# Fitting a nanobody to the helices and strand of an ABM domain

How does a binder cover a surface that mixes oily side chains with charged and polar groups? Burying nonpolar atoms is generally favorable, but any polar group that loses its water needs a new partner. This site poses that problem across helices and a neighboring strand of an ABM domain-containing protein from Pseudomonas. The binder is a nanobody (VHH), and each chain is numbered sequentially rather than by an antibody scheme.

Target sequence: MLQKKVVGTLEVLISSIKDLSLESSILACLSRLRAARGCLEYRFTRSHEQPDLWILQSQWASEEDMENHMGCRDLTDLIQLLAKFSRALQFSTRNGGGANAL

Starting nanobody: QVQLQESGGGLVQAGGSLRLSCAASGRTFIILSYGWFRQAPGKEREFVTAINTILGKTNYADSVKGRFTISRDNAKNTAYLQMNSLKPEDTAVYYCAGSLAFYARSLSEYDYWGQGTQVTVSS

In silico complex, binder last:
Amino acid sequence: MLQKKVVGTLEVLISSIKDLSLESSILACLSRLRAARGCLEYRFTRSHEQPDLWILQSQWASEEDMENHMGCRDLTDLIQLLAKFSRALQFSTRNGGGANAL
Amino acid sequence: QVQLQESGGGLVQAGGSLRLSCAASGRTFIILSYGWFRQAPGKEREFVTAINTILGKTNYADSVKGRFTISRDNAKNTAYLQMNSLKPEDTAVYYCAGSLAFYARSLSEYDYWGQGTQVTVSS
């Protein structure tokens, strides 16, 4: 039986890279978010090809776990923080069980 | 930085229908859910319905379930409220609201508000 993974991706175009405290605030939020039920992984990555593109990617054991996460206060607080320093923000989801990952 | 503008309100007889629109402009990418609230004279503003812009998940107040339908057109940055089988108790000013939360229901979870549009349902 193939285990499905549900992936949430938050892509942020940062408008002010100069705020060094933003990255540490994100990392503190991630440690709390990783404790959520069904969280398999939560990563923060900066694209070296596009330095203002910041990517937060999470993996979940089920769709229900990911949907509960989308309603949690810690995520809302993180998005409110990122919105202050961004010019674009996009959240998307993907089931890892299908062949259509890209 | 987000502006919301409602339209489509008016006078309608009981049993009738209206469709409200909420057009968003400005930094619309931060709106992760749209909500509709209403306020009748002398009453507090109350939740009617909301839609998540990513998954399309909806939530309805019990008083409007089965009669009202919320939808969103992502390309137009517009939310809609289809109101069917209207009753005199639906008479209120209807407000569109926007939130940075994926699932928002309480007034405090909405950061942006329209000016409101009057809906009057006569018997």

All structures and outcomes here are computed predictions, with no measured affinities behind them.

In the starting model, the binder's CDR1 loop lies near the target's I79, A83 and residues 86 to 89. CDR2 meets the target's E67 and M70, while CDR3 rests on helical residues from M70 to Q80 and reaches F91 in the strand. Each variant is compared with the parent sequence, meaning the best design up to that point. Substitutions always refer to the binder.

## CDR1 and the margins of CDR3

What happens with F to L at position 29 together with L to A at position 100? The variant ranks worse and is not kept. In the parent sequence, F29 in CDR1 lies against the target's R87, A88 and L89, and L100 in CDR3 against its Q80. Both substitutions remove nonpolar surface, which may weaken the fit, but the variant has no reliable pose and neither can be singled out.

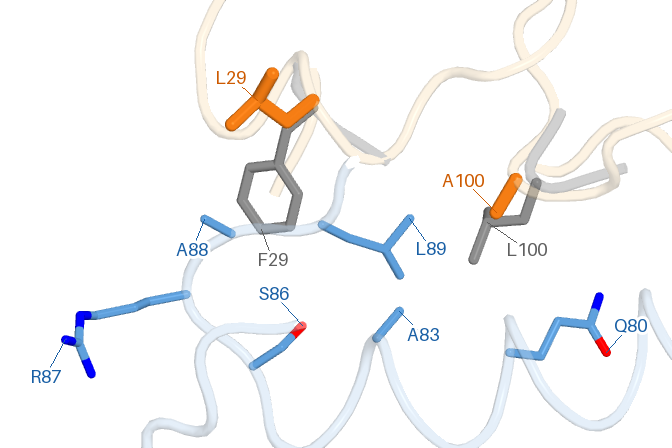
F to L at position 29 and L to A at position 100, overlaid on the earlier pose near target Q80 and R87 to L89, with old side chains gray, new ones orange and target residues blue. Here and below, any dashes link polar atoms that lie close in one sampled model; the text follows the consensus of the predictions, so the two can differ.

How does I to V at position 30 fare? It is predicted to stabilize the complex, and V30 enters the parent sequence. Valine keeps the branched shape of isoleucine with one carbon fewer. Either residue only grazes the target's A83 from CDR1, so the contacts do not explain the gain.

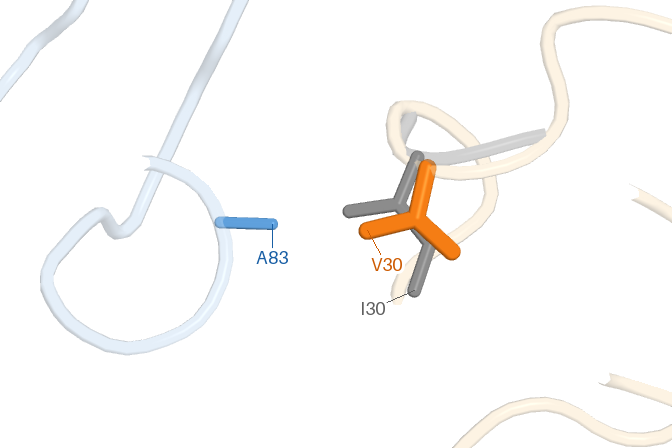
I to V at position 30, beside target A83.

What does S to R at position 106 do? The ranking hardly moves, and the parent sequence stands. Neither serine nor arginine at this CDR3 position holds a lasting contact with the target, so the added charge probably has nothing to act on.

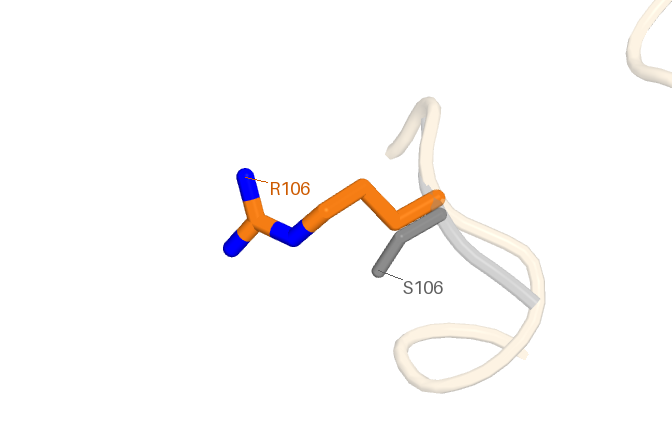
S to R at position 106, with no target residue near enough to draw.

And L to P at position 32? This variant ranks far better and becomes the parent sequence. L32 in CDR1 rests on the target's I79, whereas proline makes no persistent contact. Elsewhere, the binder's T28 gains a backbone-to-backbone hydrogen bond with target L89, and its Y103 gains a hydrogen bond to the backbone of target E67, while F29 leaves target R87 and A88. Proline restricts the backbone, so it plausibly helps by shaping the loop.

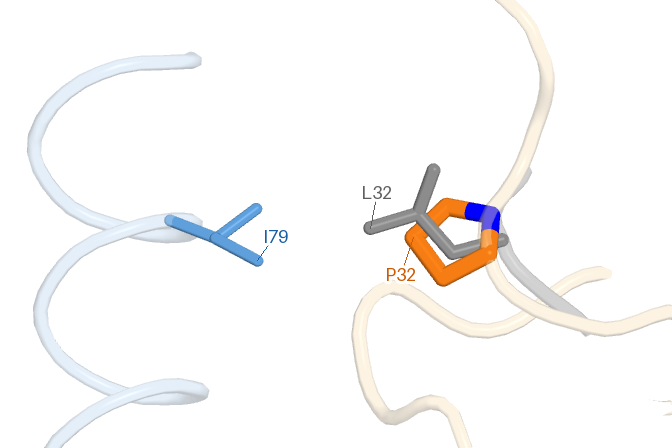
L to P at position 32, near target I79.

Does S to R at position 106 behave differently with P32 in place? Predicted stability is again essentially unchanged, and serine stays. Neither side chain engages the target. The bond between binder T28 and target L89 disappears here at no evident cost, a warning against explaining other outcomes by that bond alone.

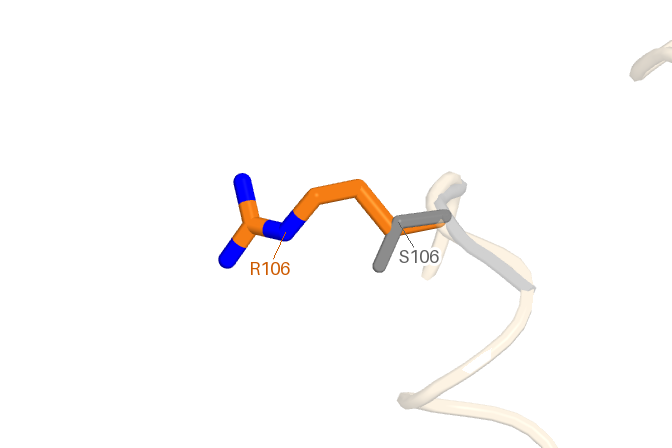
S to R at position 106, with no target residue within drawing range.

## Along the target's helix and strand

What comes of L to I at position 100? It is predicted to destabilize the complex greatly and is dropped. Leucine now lies on the target's I79 and Q80, while isoleucine touches T76 and Q80. The two are the same size, but isoleucine branches closer to the backbone, which may keep it from reaching the nonpolar I79.

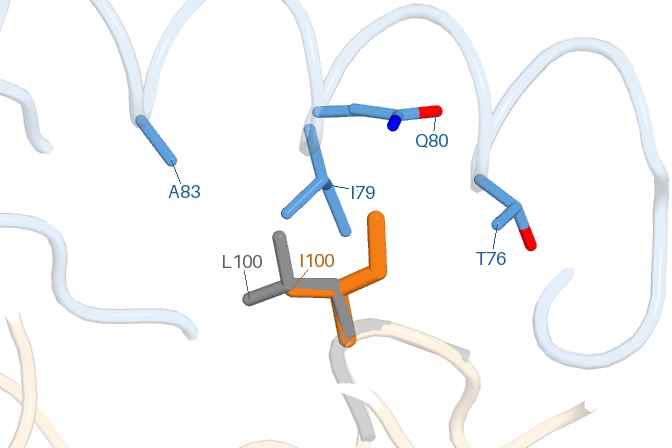
L to I at position 100, among target T76, I79, Q80 and A83.

How does F to L at position 29 do alone? It ranks level with the parent sequence, which keeps F29. Both side chains sit against the target's L89, and the binder's R27 picks up contact with target A83. An aromatic ring seems dispensable here. That casts suspicion on alanine at position 100 in the earlier pair, although the parent sequence has since changed.

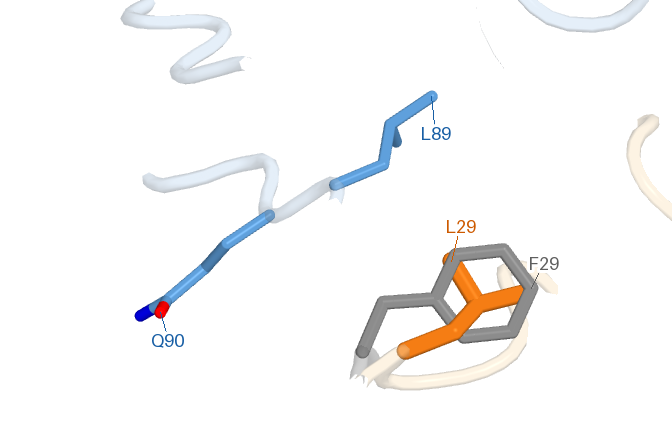
F to L at position 29, beside target L89 and Q90.

What about R to H at position 27 with F to I at position 102? Together they rank far worse, and neither is retained. In the parent sequence, R27 in CDR1 hydrogen-bonds to the backbone of target A83 and S86, while F102 in CDR3 nestles among target M70, L75, I79 and F91. Histidine may be too short for the first job and isoleucine too small for the second, but the variant cannot be placed with confidence and the effects are not separated.

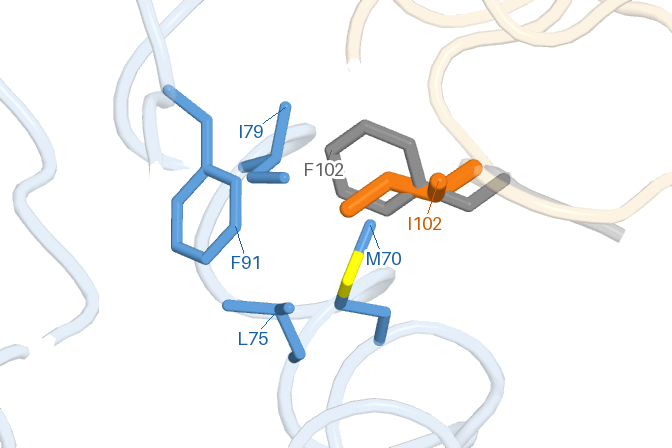
F to I at position 102, among target M70, L75, I79 and F91.

What follows from A to Y at position 101 plus Y to I at position 103? A large destabilization is predicted, so the parent sequence remains. There, A101 touches the target's T76, and Y103 lies over target M70 and G71 while bonding to the E67 backbone. The pair adds bulk on one side of F102 and removes a ring and hydroxyl on the other. No dependable pose emerges to show which matters.

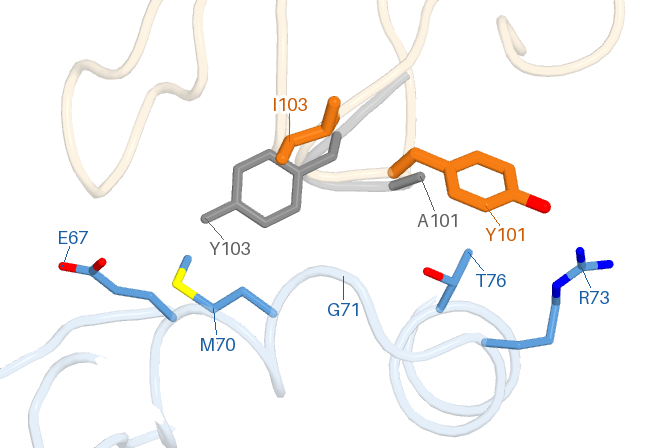
A to Y at position 101 and Y to I at position 103, overlaid on the earlier pose near target E67, M70, G71 and T76.

What if A to Y at position 101 is the only substitution? It ranks far worse by itself and is discarded. Tyrosine still touches the target's T76, but the binder's F102 loses target L75, and the T28 bond to target L89 goes too. The large ring probably disturbs how CDR3 sits on the helix. This substitution could account for the preceding result, leaving the effect of isoleucine at position 103 unknown.

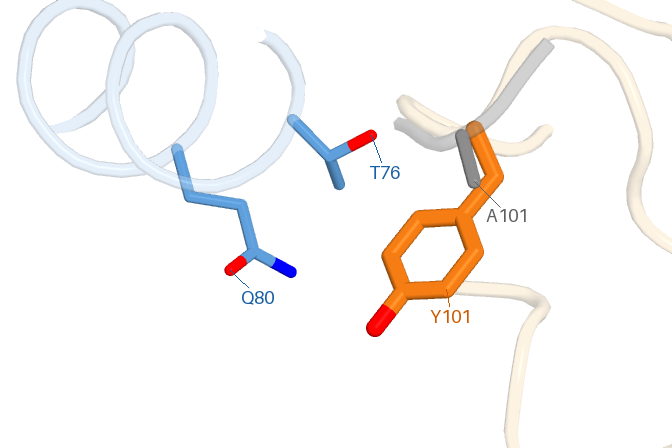
A to Y at position 101, near target T76 and Q80.

How does the complex respond to V to R at position 30? It is predicted to become less stable, and valine is kept. V30 brushes the target's L89, and arginine only skims L89 and F91. The binder's R27 gains contact with target R87, but the hydrogen bonds from T28 to target L89 and from Y103 to target E67 vanish. A long, charged side chain may be awkward beside these nonpolar residues.

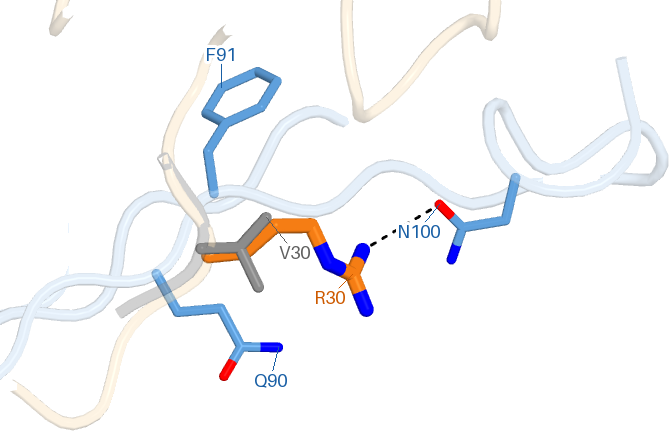
V to R at position 30, near target Q90, F91 and N100.

## Around the target's M70

Where does Y to N at position 103 land? It ranks worse than the parent sequence and is set aside. Tyrosine covers the target's M70 and G71 and bonds to the backbone of E67, whereas asparagine keeps only G71. The T28 bond to target L89 is also absent. Asparagine can form hydrogen bonds, but it seems to lack both the reach and the broad face of tyrosine.

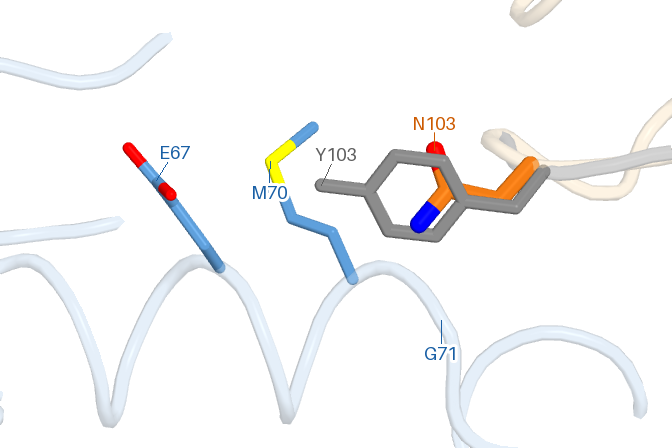
Y to N at position 103, beside target E67, M70 and G71.

What is the effect of L to F at position 55 with D to Y at position 111? The pair is predicted to destabilize the complex strongly, and the parent sequence is unchanged. F55 in CDR2 touches target E67 and M70 just as leucine does. Y111 in CDR3 rests on and hydrogen-bonds to target Q80, which aspartate scarcely reaches. CDR1 also adds contacts with target R87 and A88, although the binder's Y103 loses its bond to E67. These contacts do not readily explain so large a drop, and neither substitution is tested alone.

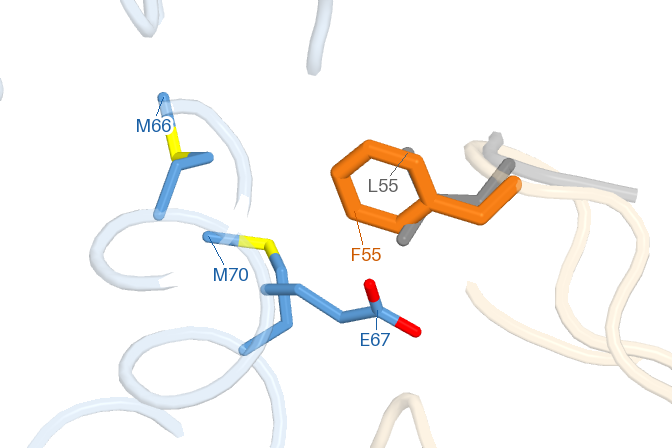
L to F at position 55, near target M66, E67 and M70.

What does F to K at position 102 bring? The variant ranks far worse and goes no further. Phenylalanine occupies the nonpolar patch of target M70, L75, I79 and F91, and with lysine no trustworthy pose is found. Burying a charge there would mean stripping away its water without a compensating partner, a likely reason for the result.

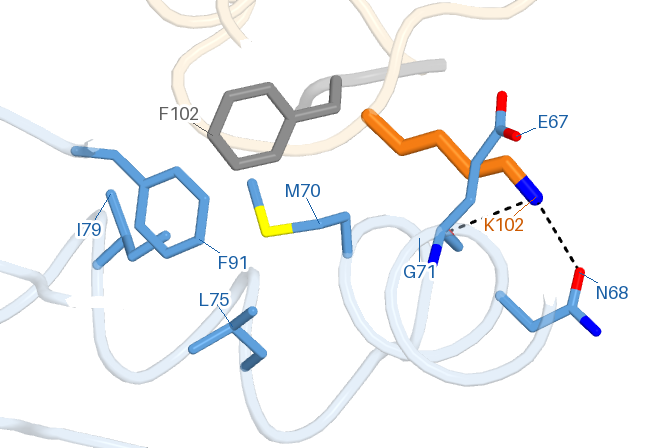
F to K at position 102, with surrounding target residues including M70, L75, I79 and F91.

How about F to Y at position 102 combined with Y to H at position 103? Predicted stability falls sharply, and both are left behind. Each position stays aromatic, but the first brings a hydroxyl toward the target's nonpolar patch, and the second shortens the side chain that reaches the backbone of target E67. Either could be costly, and the pose is too uncertain to reveal new contacts.

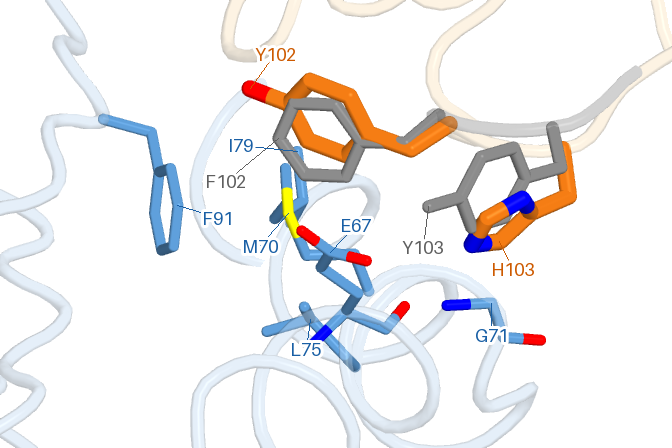
F to Y at position 102 and Y to H at position 103, overlaid on the earlier pose near target E67, M70, I79 and F91.

## The rim and center of the site

What results from F to T at position 29 with L to F at position 100? The variant ranks about the same and does not replace the parent sequence. T29 trades phenylalanine's packing on target L89 for a hydrogen bond to that residue's backbone. F100 keeps leucine's contacts with target I79 and Q80 and adds A83. The binder's D111 gains a hydrogen bond to Q80, while T28 loses its bond to L89. Both substitutions may be tolerated, or one may offset the other.

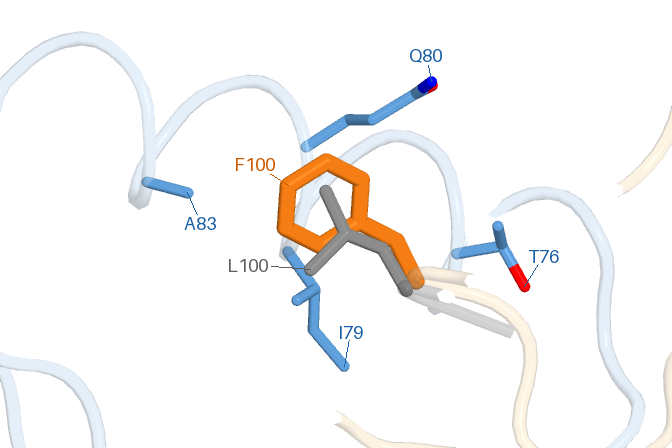
L to F at position 100, among target T76, I79, Q80 and A83.

How do R to K at position 27 and I to P at position 54 fare together? They are predicted to stabilize the complex, and both join the parent sequence. K27 preserves arginine's hydrogen bonds to the backbone of target A83 and S86 and also lies against R87. P54 in CDR2 touches target M70 and F91, as isoleucine does. The binder's F29 spreads onto target A83, R87 and A88. A closer CDR1 fit or a stiffer CDR2 could be responsible, but the credit cannot be divided.

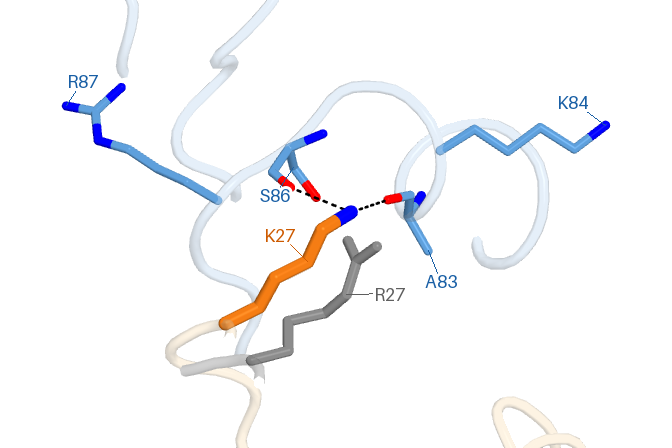
R to K at position 27, near target A83, K84, S86 and R87.

What does F to Y at position 102 do on its own? It ranks far worse, and phenylalanine stays. Tyrosine retains contact with target M70, I79 and F91 and even adds L75. However, the binder's T28 loses its hold on target A88 and L89, and Y103 loses its bond to target E67. The added hydroxyl shows no hydrogen bond to the target, so it probably carries a burial penalty or shifts the binder.

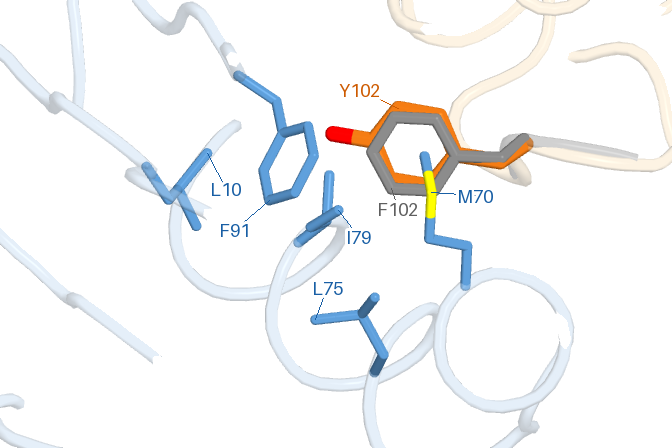
F to Y at position 102, among target L10, M70, L75, I79 and F91.

## What this target wants from a binder

The best design carries K27, V30, P32 and P54. It ranks far better than the start, and its predicted interface is a confident one.

Final nanobody: QVQLQESGGGLVQAGGSLRLSCAASGKTFVIPSYGWFRQAPGKEREFVTAINTPLGKTNYADSVKGRFTISRDNAKNTAYLQMNSLKPEDTAVYYCAGSLAFYARSLSEYDYWGQGTQVTVSS

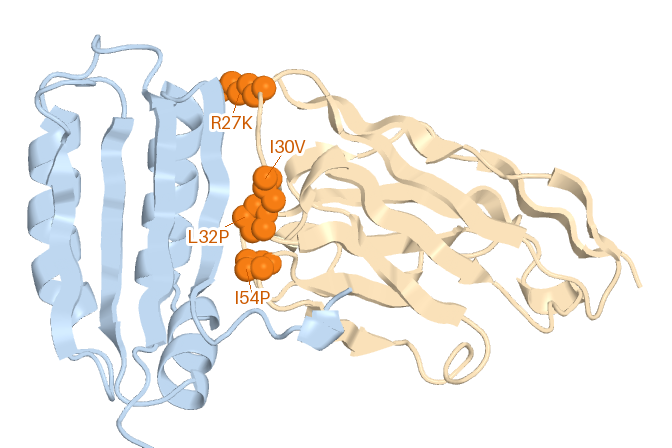
The final complex, with the target pale blue, the binder pale orange and side chains that differ from the start as orange spheres.

At the center, the predictions favor a nonpolar ring, the binder's F102, against target M70, I79 and F91. Beside it they favor Y103, which covers target M70 and G71 and reaches the E67 backbone. Position 101 does better small, and L100 suits the helix at target I79, Q80 and A83, though phenylalanine may also fit.

In CDR1, the favored design uses a long hydrogen-bond donor, K27, for the backbone of target A83 and S86. Binder T28 and V30 pair with the target strand through backbone hydrogen bonds, and P32 probably shapes the loop. Position 29 appears flexible in what it accepts. In CDR2, P54 and L55 cover target M70, and K57 forms a salt bridge with target E67, though that bridge is never tested by substitution.

The predictions argue against a charge or hydroxyl at position 102, a bulky ring at 101, isoleucine at 100, a short polar residue at 103 and arginine at 30. They favor side chains whose shape and polarity match the local surface, and extra contacts alone do not ensure a better rank.